# Reading a nanobody interface on FliW, side chain by side chain

The starting design was a 113-residue nanobody (VHH), modelled against a short helix and the neighbouring loops and strand of the flagellar assembly factor FliW from Nautilia.

Target sequence: MKFKVKKPIPGFENVEEVELSKVDDTIAVLKDGEGRVLFSLINPFALREYSFDVPSDVKALLNINENSKIEVYNNIVMKEPVTESIVNFKAPFLFNLDNQTCAQVILENETFEKMGEFLN

Starting nanobody: EVQLVESGGGVVQPGGSLRLSCVASRIISSYSVFAWYRQTPGNQRDWLATIVSEDNTNYADSVKGRFTVSRDNAKNTVYLQMNSLRPEDTALYYCRDLIFGYWGQGTLVTVSS

Computed backbone of the complex, before any changes:
């Protein structure tokens, strides 16, 4: 599914459209308009306790209301072995499925964590 | 405004079971993410479980194997099945919509001999 980027993505500020390709209910891939992979993505709620407030500017940019269908994915840097992969909890991507818009949010009180912290 | 209403709390003996319900005022869908928390007096709310989908759940170590979160989207309801209850499970139990940050008012569970 393709989404319009409503807030410049750090490091990819020229990318205005992305494609979210789900691998399963936990893993996805984010591609640019030419099919190049920008990020591997992971559903953070599947990994650990995780919550945040969506900033008011992002709610406005994405036209979010209480009935909106929103998906959340975070960047993961895949490494070998997979336990060394790094999950970015600081910067979730929000995808509004109703209007096909997305933005990345930056969270002040979050961090990067190794995948090994969540594998048992 | 979205409202979440918990129910099913009560008094139960140690080793007993309870099933909590959380009814949402909006239609819940496969995109909705919910969690259960509990709170004892003077403490912050403790996370217990998250449900992303019927097959994608995550639990705090303190309740793993005893508590099960589930959902029935047709009824706009999320459940917490609590088994093998202990006195330390006595608390006010809350559900939360993790996407929009809404909290319920809570339902009281008392586990006492």
């Amino acid at each position: 599914m393709k989404f319009k980027v409503k807030k410049p993505i750090p490091g990819f500020e020229n990318v205005e459209e992305v494609e979210l390709s789900k691998v399963d209910d936990t893993i996805a891939v984010l591609k640019d308009g030419e099919g190049r992979v920008l990020f591997s993505l992971i559903n953070p709620f599947a990994l650990r306790e995780y919550s945040f407030d969506v900033p008011s500017d992002v709610k406005a940019l994405l036209n979010i209301n209480e009935n909106s269908k929103i998906e959340v994915y975070n960047n993961i840097v895949m490494k070998e072995p997979v336990t060394e992969s790094i999950v970015n909890f600081k910067a979730p991507f929000l995808f509004n499925l109703d209007n096909q818009t997305c933005a990345q949010v930056i969270l002040e009180n979050e961090t990067f964590e190794k995948m090994g912290e969540f594998l048992n | 405004e979205v409202q979440l209403v918990e129910s099913g709390g009560g008094v139960v003996q140690p080793g007993g079971s309870l099933r909590l319900s959380c009814v949402a005022s909006r239609i819940i869908s496969s995109y909705s993410v919910f969690a259960w928390y509990r709170q004892t007096p003077g403490n912050q709310r403790d996370w217990l479980a998250t449900i992303v989908s019927e097959d994608n759940t995550n639990y705090a170590d303190s309740v793993k194997g005893r508590f099960t979160v589930s959902r029935d989207n047709a009824k706009n309801t999320v459940y917490l099945q609590m088994n093998s209850l202990r006195p330390e499970d006595t608390a006010l139990y809350y559900c939360r919509d993790l996407i929009f940050g809404y909290w319920g008012q809570g339902t009281l569970v008392t586990v006492s001999s």

Numbering is sequential along each chain and follows no antibody scheme. Every structure and binding outcome here was computed, and none rests on experimental measurement.

Four nanobody side chains, V33, V52, L98 and I99, gathered around F45 in the target's helix. On one flank, the nanobody's CDR2 hydrogen-bonded to target D25 and T26. On the other, its N-terminus and CDR3 met the target loop around E66. Each candidate was built from, and compared with, the best design so far, called the working design.

## Candidate 1: V52L and N56F

Both replacements were in CDR2. V52 had rested against target F45, while N56 had contacted target D25 and hydrogen-bonded to T26.

On this prediction, the pair would make binding much weaker, and it was dropped. No reliable bound arrangement emerged. Phenylalanine cannot keep asparagine's hydrogen bond, and leucine may have crowded the helix, but their effects could not be separated.

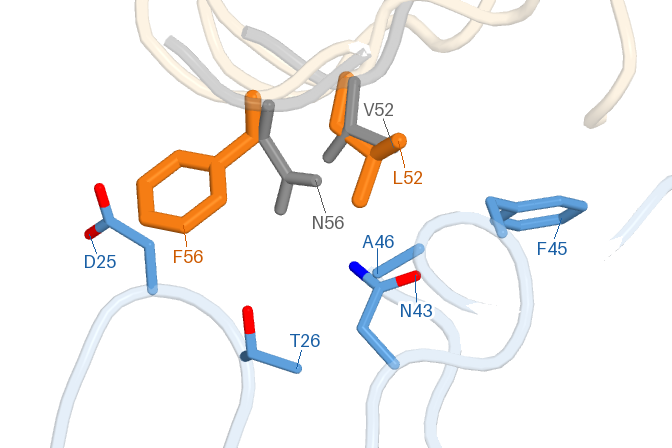
V52L and N56F near target D25, T26 and F45, with old side chains gray, new ones orange and target residues blue. The close-ups each come from a single predicted structure, whose polar contacts are dashed; some don't hold up in repeat predictions, and the text doesn't count them.

## Candidate 2: R26G, L98F and I99Q

R26 in CDR1 had only grazed target E66 and N67. In CDR3, L98 and I99 had both leaned on target F45, with I99 also reaching I70.

Predicted engagement of the target waned sharply, leaving the working design unchanged. The variant could not be placed with confidence. Extra bulk and a polar amide plausibly disturbed the hydrophobic cluster around target F45.

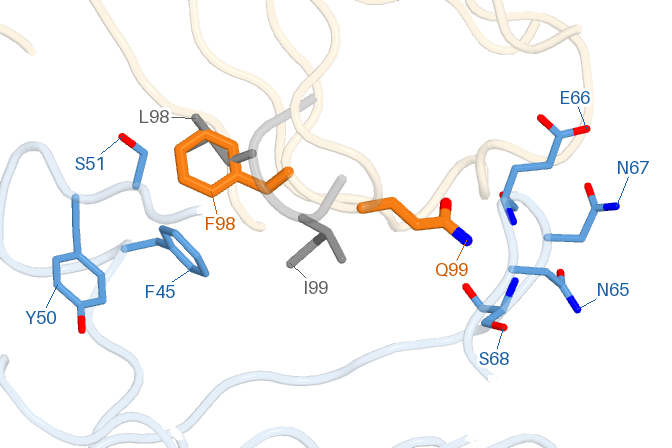
L98F and I99Q near target F45 and S51, overlaid on the earlier design's pose.

## Candidate 3: R26E, Y31F and F100K

Besides lightly engaged R26, this changed Y31 in CDR1, which had lain against target K69, E71 and L97, and F100 in CDR3, which had covered target I64, N65, E66 and S68.

The changes hurt predicted binding badly and were discarded. Without a dependable pose, the cause stayed open, though a glutamate near target E66 could have introduced repulsion.

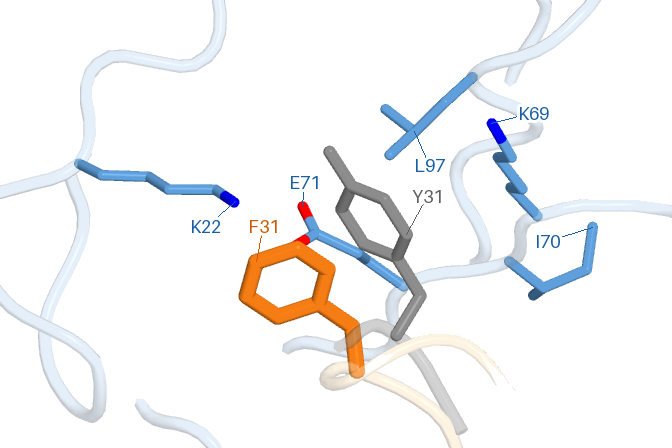
Y31F near target K69, E71 and L97, overlaid on the earlier design's pose.

## Candidate 4: L98V

This shortened and branched a CDR3 side chain that had touched target F45.

On this prediction, L98V would make binding weaker, so leucine stayed. The model settled on no convincing complex. Valine branches right beside the backbone, which might have suited this loop poorly.

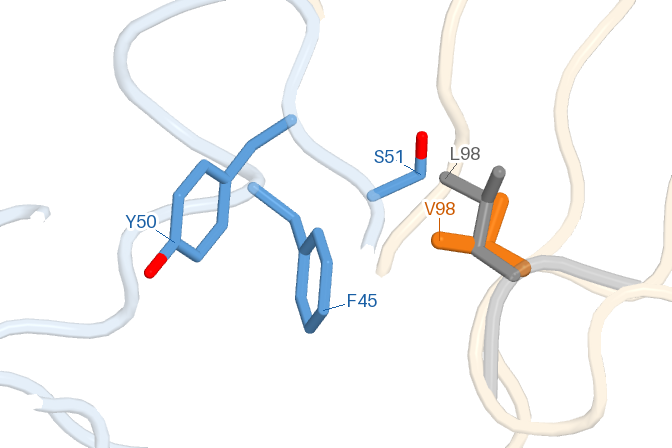
L98V near target F45, Y50 and S51.

## Candidate 5: N58V

N58 in CDR2 had formed a hydrogen bond to the backbone of target L47.

Modelled engagement by the N58V variant intensified greatly, and it became the working design. V58 sat against target A46. Nanobody V52 now reached A46 too, and framework W47 met target R48, while nanobody F100 lost target N65. A nonpolar contact with the helix apparently outweighed the hydrogen bond, perhaps because an amide must shed water to bind there.

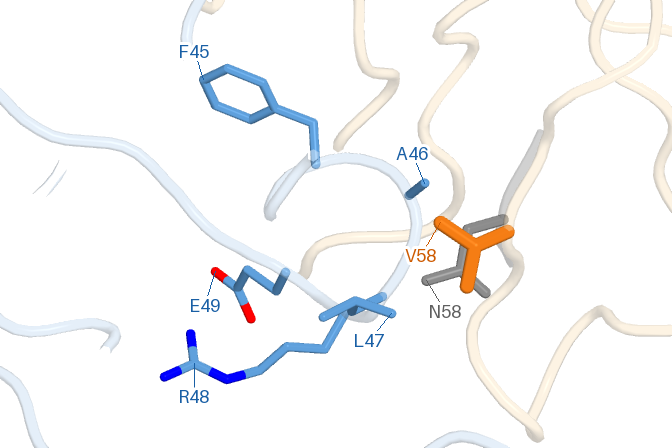
N58V beside target A46, L47 and R48.

## Candidate 6: T50N, F100L and Y102F

T50 in CDR2 had touched target F45. In CDR3, F100 had by now lain against target E66, S68 and I70, and Y102 had skimmed E66.

The changes helped predicted binding, and all three were carried forward. N50 hydrogen-bonded to the backbone of target F45 and R48, while L100 and F102 both rested on target E66. Nanobody Y31, V52 and I99 picked up target K22, N43 and V72, respectively. The backbone bonds offered an attractive explanation, although this candidate alone could not assign credit.

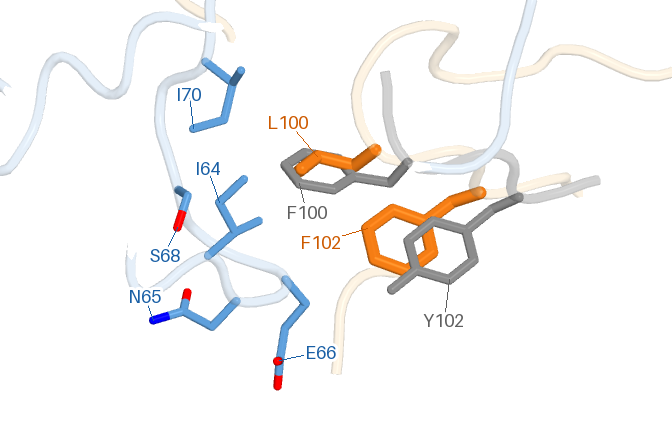
F100L and Y102F near target E66, S68 and I70.

## Candidate 7: Y31A, N50Q and R96G

Y31 had been contacting target K22 and E71, and N50 the backbone of target F45 and R48. R96 in CDR3 had hydrogen-bonded to target S51.

On this prediction, the trio would make binding far weaker, so it was set aside. Q50 kept both backbone bonds, but A31 only brushed the target and G96 made no lasting contact. Removing two large side chains probably cost more than new contacts, such as nanobody R26 with target N67, could repay. Glutamine's extra length may also have mattered.

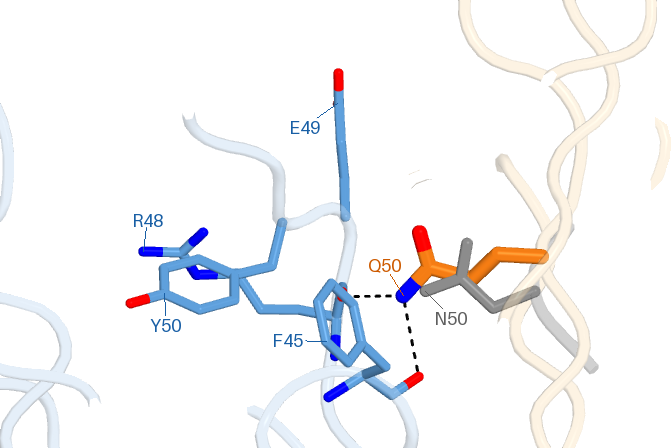
N50Q near target F45, R48 and E49.

## Candidate 8: S53N

S53 in CDR2 had hydrogen-bonded to target D25.

Predicted engagement persisted essentially unchanged, and serine was retained. N53 touched target D25 without the hydrogen bond, while nanobody N56 lost D25 and traded its bond to target T26 for simple contact. This edge of the interface seemed to tolerate some rearrangement.

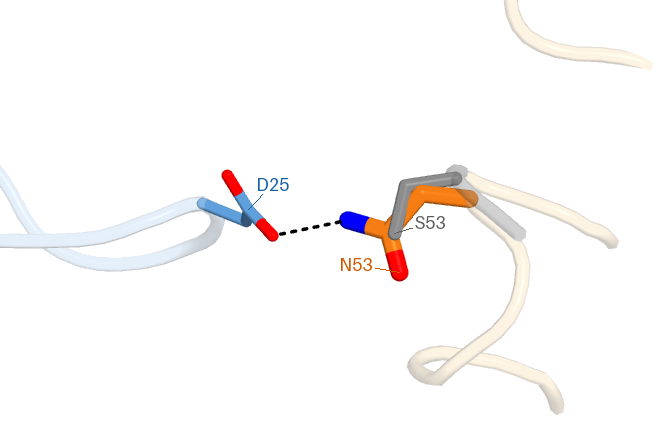
S53N beside target D25.

## Candidate 9: N50T

This restored the starting threonine where N50 had bonded to the backbone of target F45 and R48.

The N50T change hurt computed binding severely, so asparagine stayed. T50 hardly reached target F45, both hydrogen bonds vanished, and nanobody V52 lost target N43. As a lone replacement, it showed that N50 mattered in this design, probably because its amide could reach backbone groups that the shorter threonine could not.

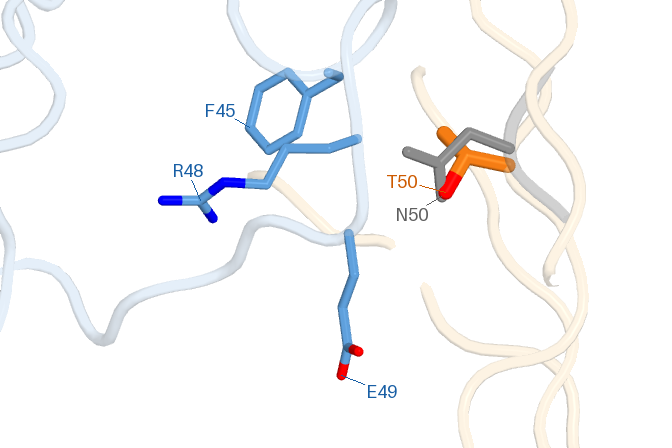
N50T near target F45, R48 and E49.

## Candidate 10: N50R and F102Y

N50 had held the target backbone at F45 and R48, and F102 had rested on target E66.

On this prediction, the pair would make binding much weaker, and neither was kept. No trustworthy pose was found. Arginine may have been too long for the space beside the helix, though the tyrosine's contribution was unknown.

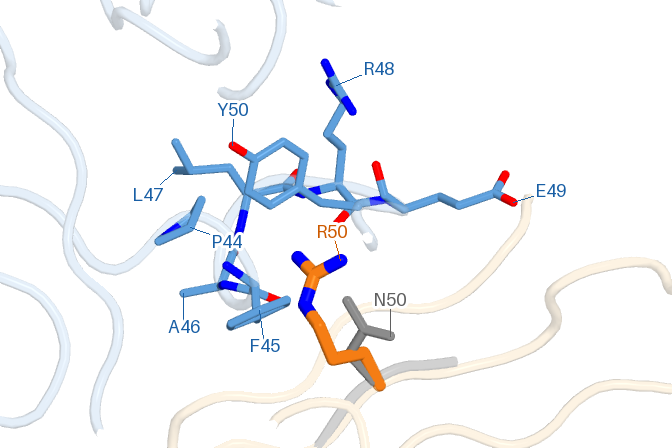
N50R near target F45, R48 and E49, overlaid on the earlier design's pose.

## Candidate 11: S53R and L100K

These put positive charges where S53 had bonded to target D25 and L100 had touched target E66.

Modelled engagement waned, and the working design stood. Yet R53 formed salt bridges with target D25 and E71, and K100 bonded to the backbone of target E66 and S68. R53 also approached positively charged target K22, which nanobody Y31 no longer touched. That repulsion, plus the cost of stripping water from charged groups, may have outweighed the gains.

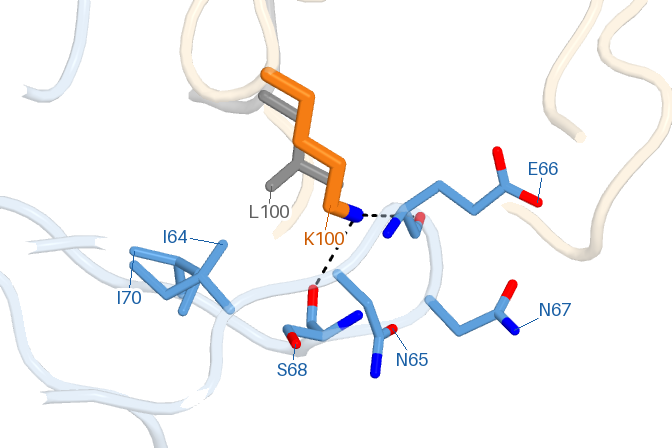
L100K near target E66, N67 and S68.

## Candidate 12: S29G and L98A

S29 in CDR1 had made no consistent target contact, whereas L98 had pressed on target F45.

The changes helped predicted binding, and this became the working design. G29 remained uninvolved and A98 still touched target F45. Framework Y37 gained contact and a hydrogen bond with target E49, and nanobody Y31 shifted from target K22 to K69. Alanine may have allowed closer seating, or glycine may have relaxed CDR1. Size alone was no explanation, since valine at 98 had fared poorly in the starting design.

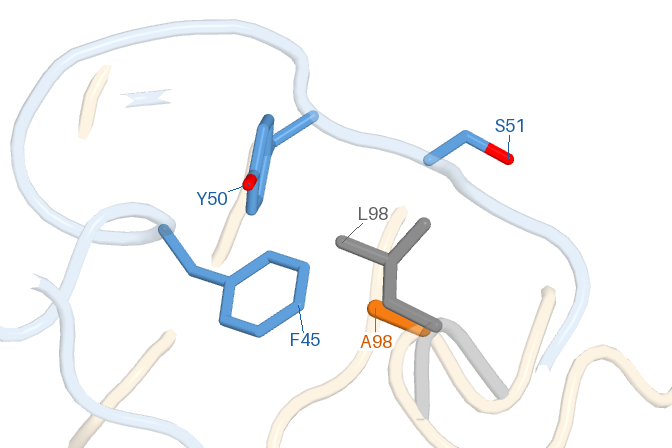
L98A near target F45, Y50 and S51.

## Candidate 13: L100Y and F102Y

L100 now only skimmed the target's I64, N65, E66, S68 and I70, while F102 lay against E66.

On this prediction, the two tyrosines would make binding weaker, so they were rejected. Y100 bonded to the backbone of target N65 and S68, but Y102 scarcely touched E66. Nanobody V2, Y31 and N50 lost packing against target E66, L97 and F45, respectively. Accommodating the hydroxyls may have loosened the wider fit.

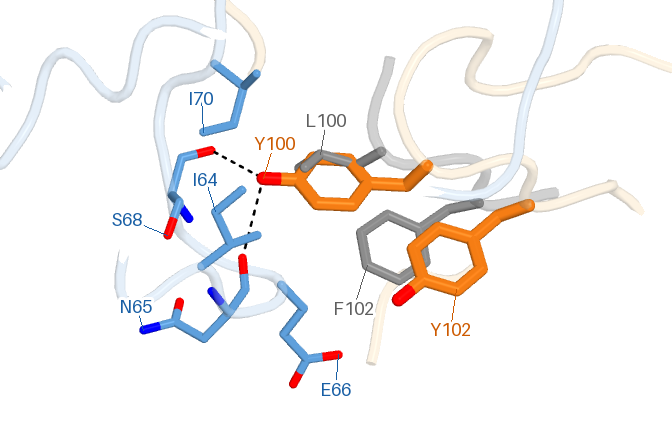
L100Y and F102Y near target N65, E66 and S68.

## Candidate 14: L100F

This returned the starting phenylalanine to a position where leucine had only grazed the target loop around E66.

Computed engagement persisted at about the same level, and leucine remained. F100 lay against target I64, S68 and I70, and nanobody N56 gained a bond to the backbone of target D25. However, nanobody R96 lost its bond to target S51, and N50 and S53 lost some packing. The gains and losses apparently cancelled.

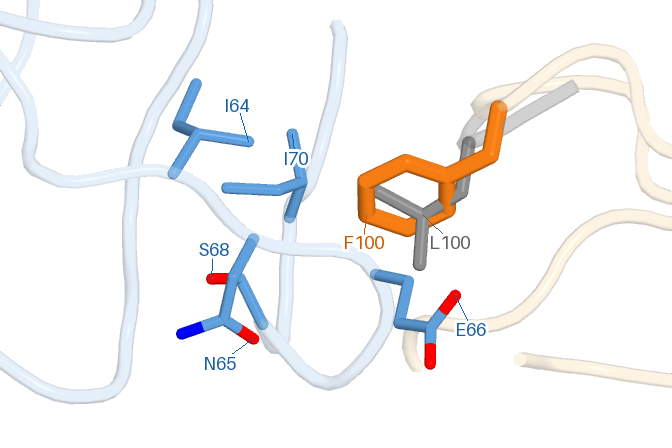
L100F near target I64, S68 and I70.

## Candidate 15: V52I, N56L and F102Y

V52 had touched target N43, F45 and A46, N56 had bonded to target D25 and T26, and F102 had contacted target E66.

The changes hurt predicted binding and were not adopted. I52 lost target N43, L56 touched target D25 and A46 without hydrogen bonds, and Y102 kept target E66. Placing a hydrocarbon against an aspartate was a plausible penalty, though it was not tested alone.

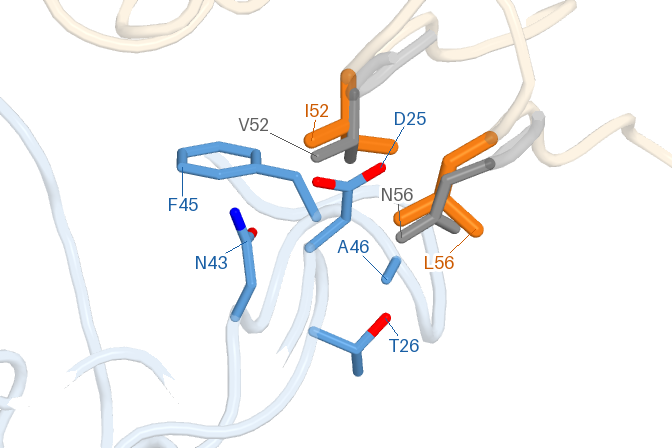
V52I and N56L near target D25, T26, N43 and F45.

## Candidate 16: V33K

V33 in CDR1 had formed part of the cluster around target F45.

On this prediction, V33K would make binding weaker, so valine stayed. K33 still touched target F45, but nanobody N50, V52 and S53 lost packing with target F45, N43 and D25, respectively. The long, charged side chain probably nudged CDR2 out of place.

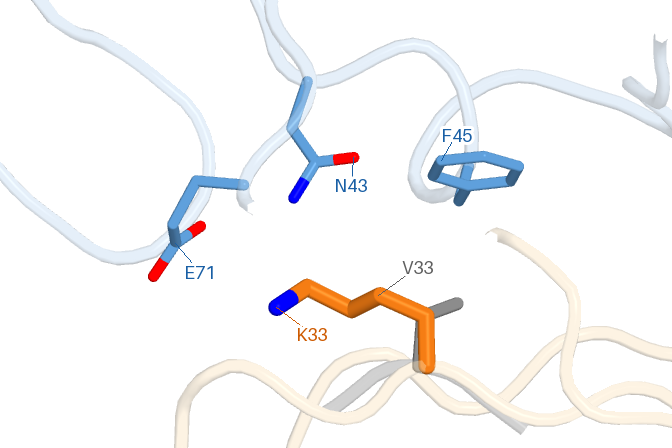
V33K near target N43, F45 and E71.

## Candidate 17: N50L, S53A and F102I

N50 had touched target F45 and bonded to the backbone there and at R48. S53 had bonded to target D25, and F102 had rested on target E66.

Predicted engagement waned steeply, and the variant was discarded. Its placement was too uncertain to read contacts from. Leucine resembles asparagine in shape but cannot form its hydrogen bonds, making N50L a likely contributor alongside the other two replacements.

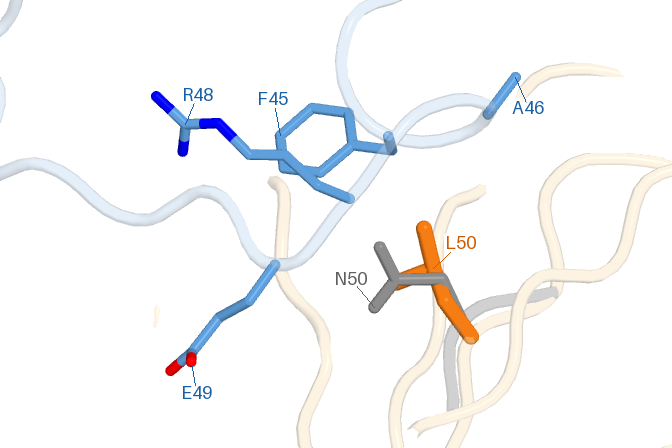
N50L near target F45 and R48, overlaid on the earlier design's pose.

## What FliW wants from a binder

The best design overall was candidate 12, carrying S29G, T50N, N58V, L98A, F100L and Y102F. Its interface was modelled with confidence, and its predicted binding was far stronger than the starting design's.

Final nanobody: EVQLVESGGGVVQPGGSLRLSCVASRIIGSYSVFAWYRQTPGNQRDWLANIVSEDNTVYADSVKGRFTVSRDNAKNTVYLQMNSLRPEDTALYYCRDAILGFWGQGTLVTVSS

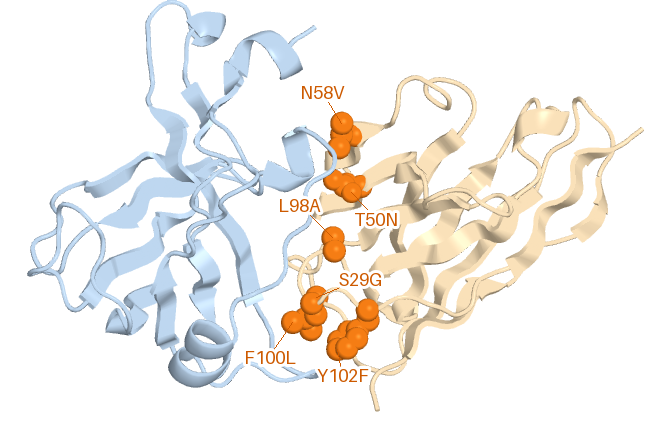
The final complex, with the target pale blue, the nanobody pale orange and side chains that differ from the start as orange spheres.

The predictions favored compact, nonpolar side chains around the target's helix: nanobody V33, V52, A98 and I99 against F45, and V58 against A46 and L47. They also favored asparagine at nanobody position 50, bonding to the backbone of target F45 and R48. Positions 50 and 58 had the clearest support from single replacements.

Around that core, the preferred design kept small polar residues, S53 and N56, facing target D25 and T26. Nanobody Y31 covered target K69, E71 and L97, Y37 bonded to target E49, and R96 to target S51. Position 100 accepted leucine or phenylalanine, while F102 lay against target E66.

The predictions disfavored lysine at nanobody position 33, valine at 98 and threonine at 50. With less certainty, since these came in combinations, they also argued against extra bulk around target F45, hydrophobic residues at nanobody position 56, and adding charges or hydroxyls at the rim just to gain a bond.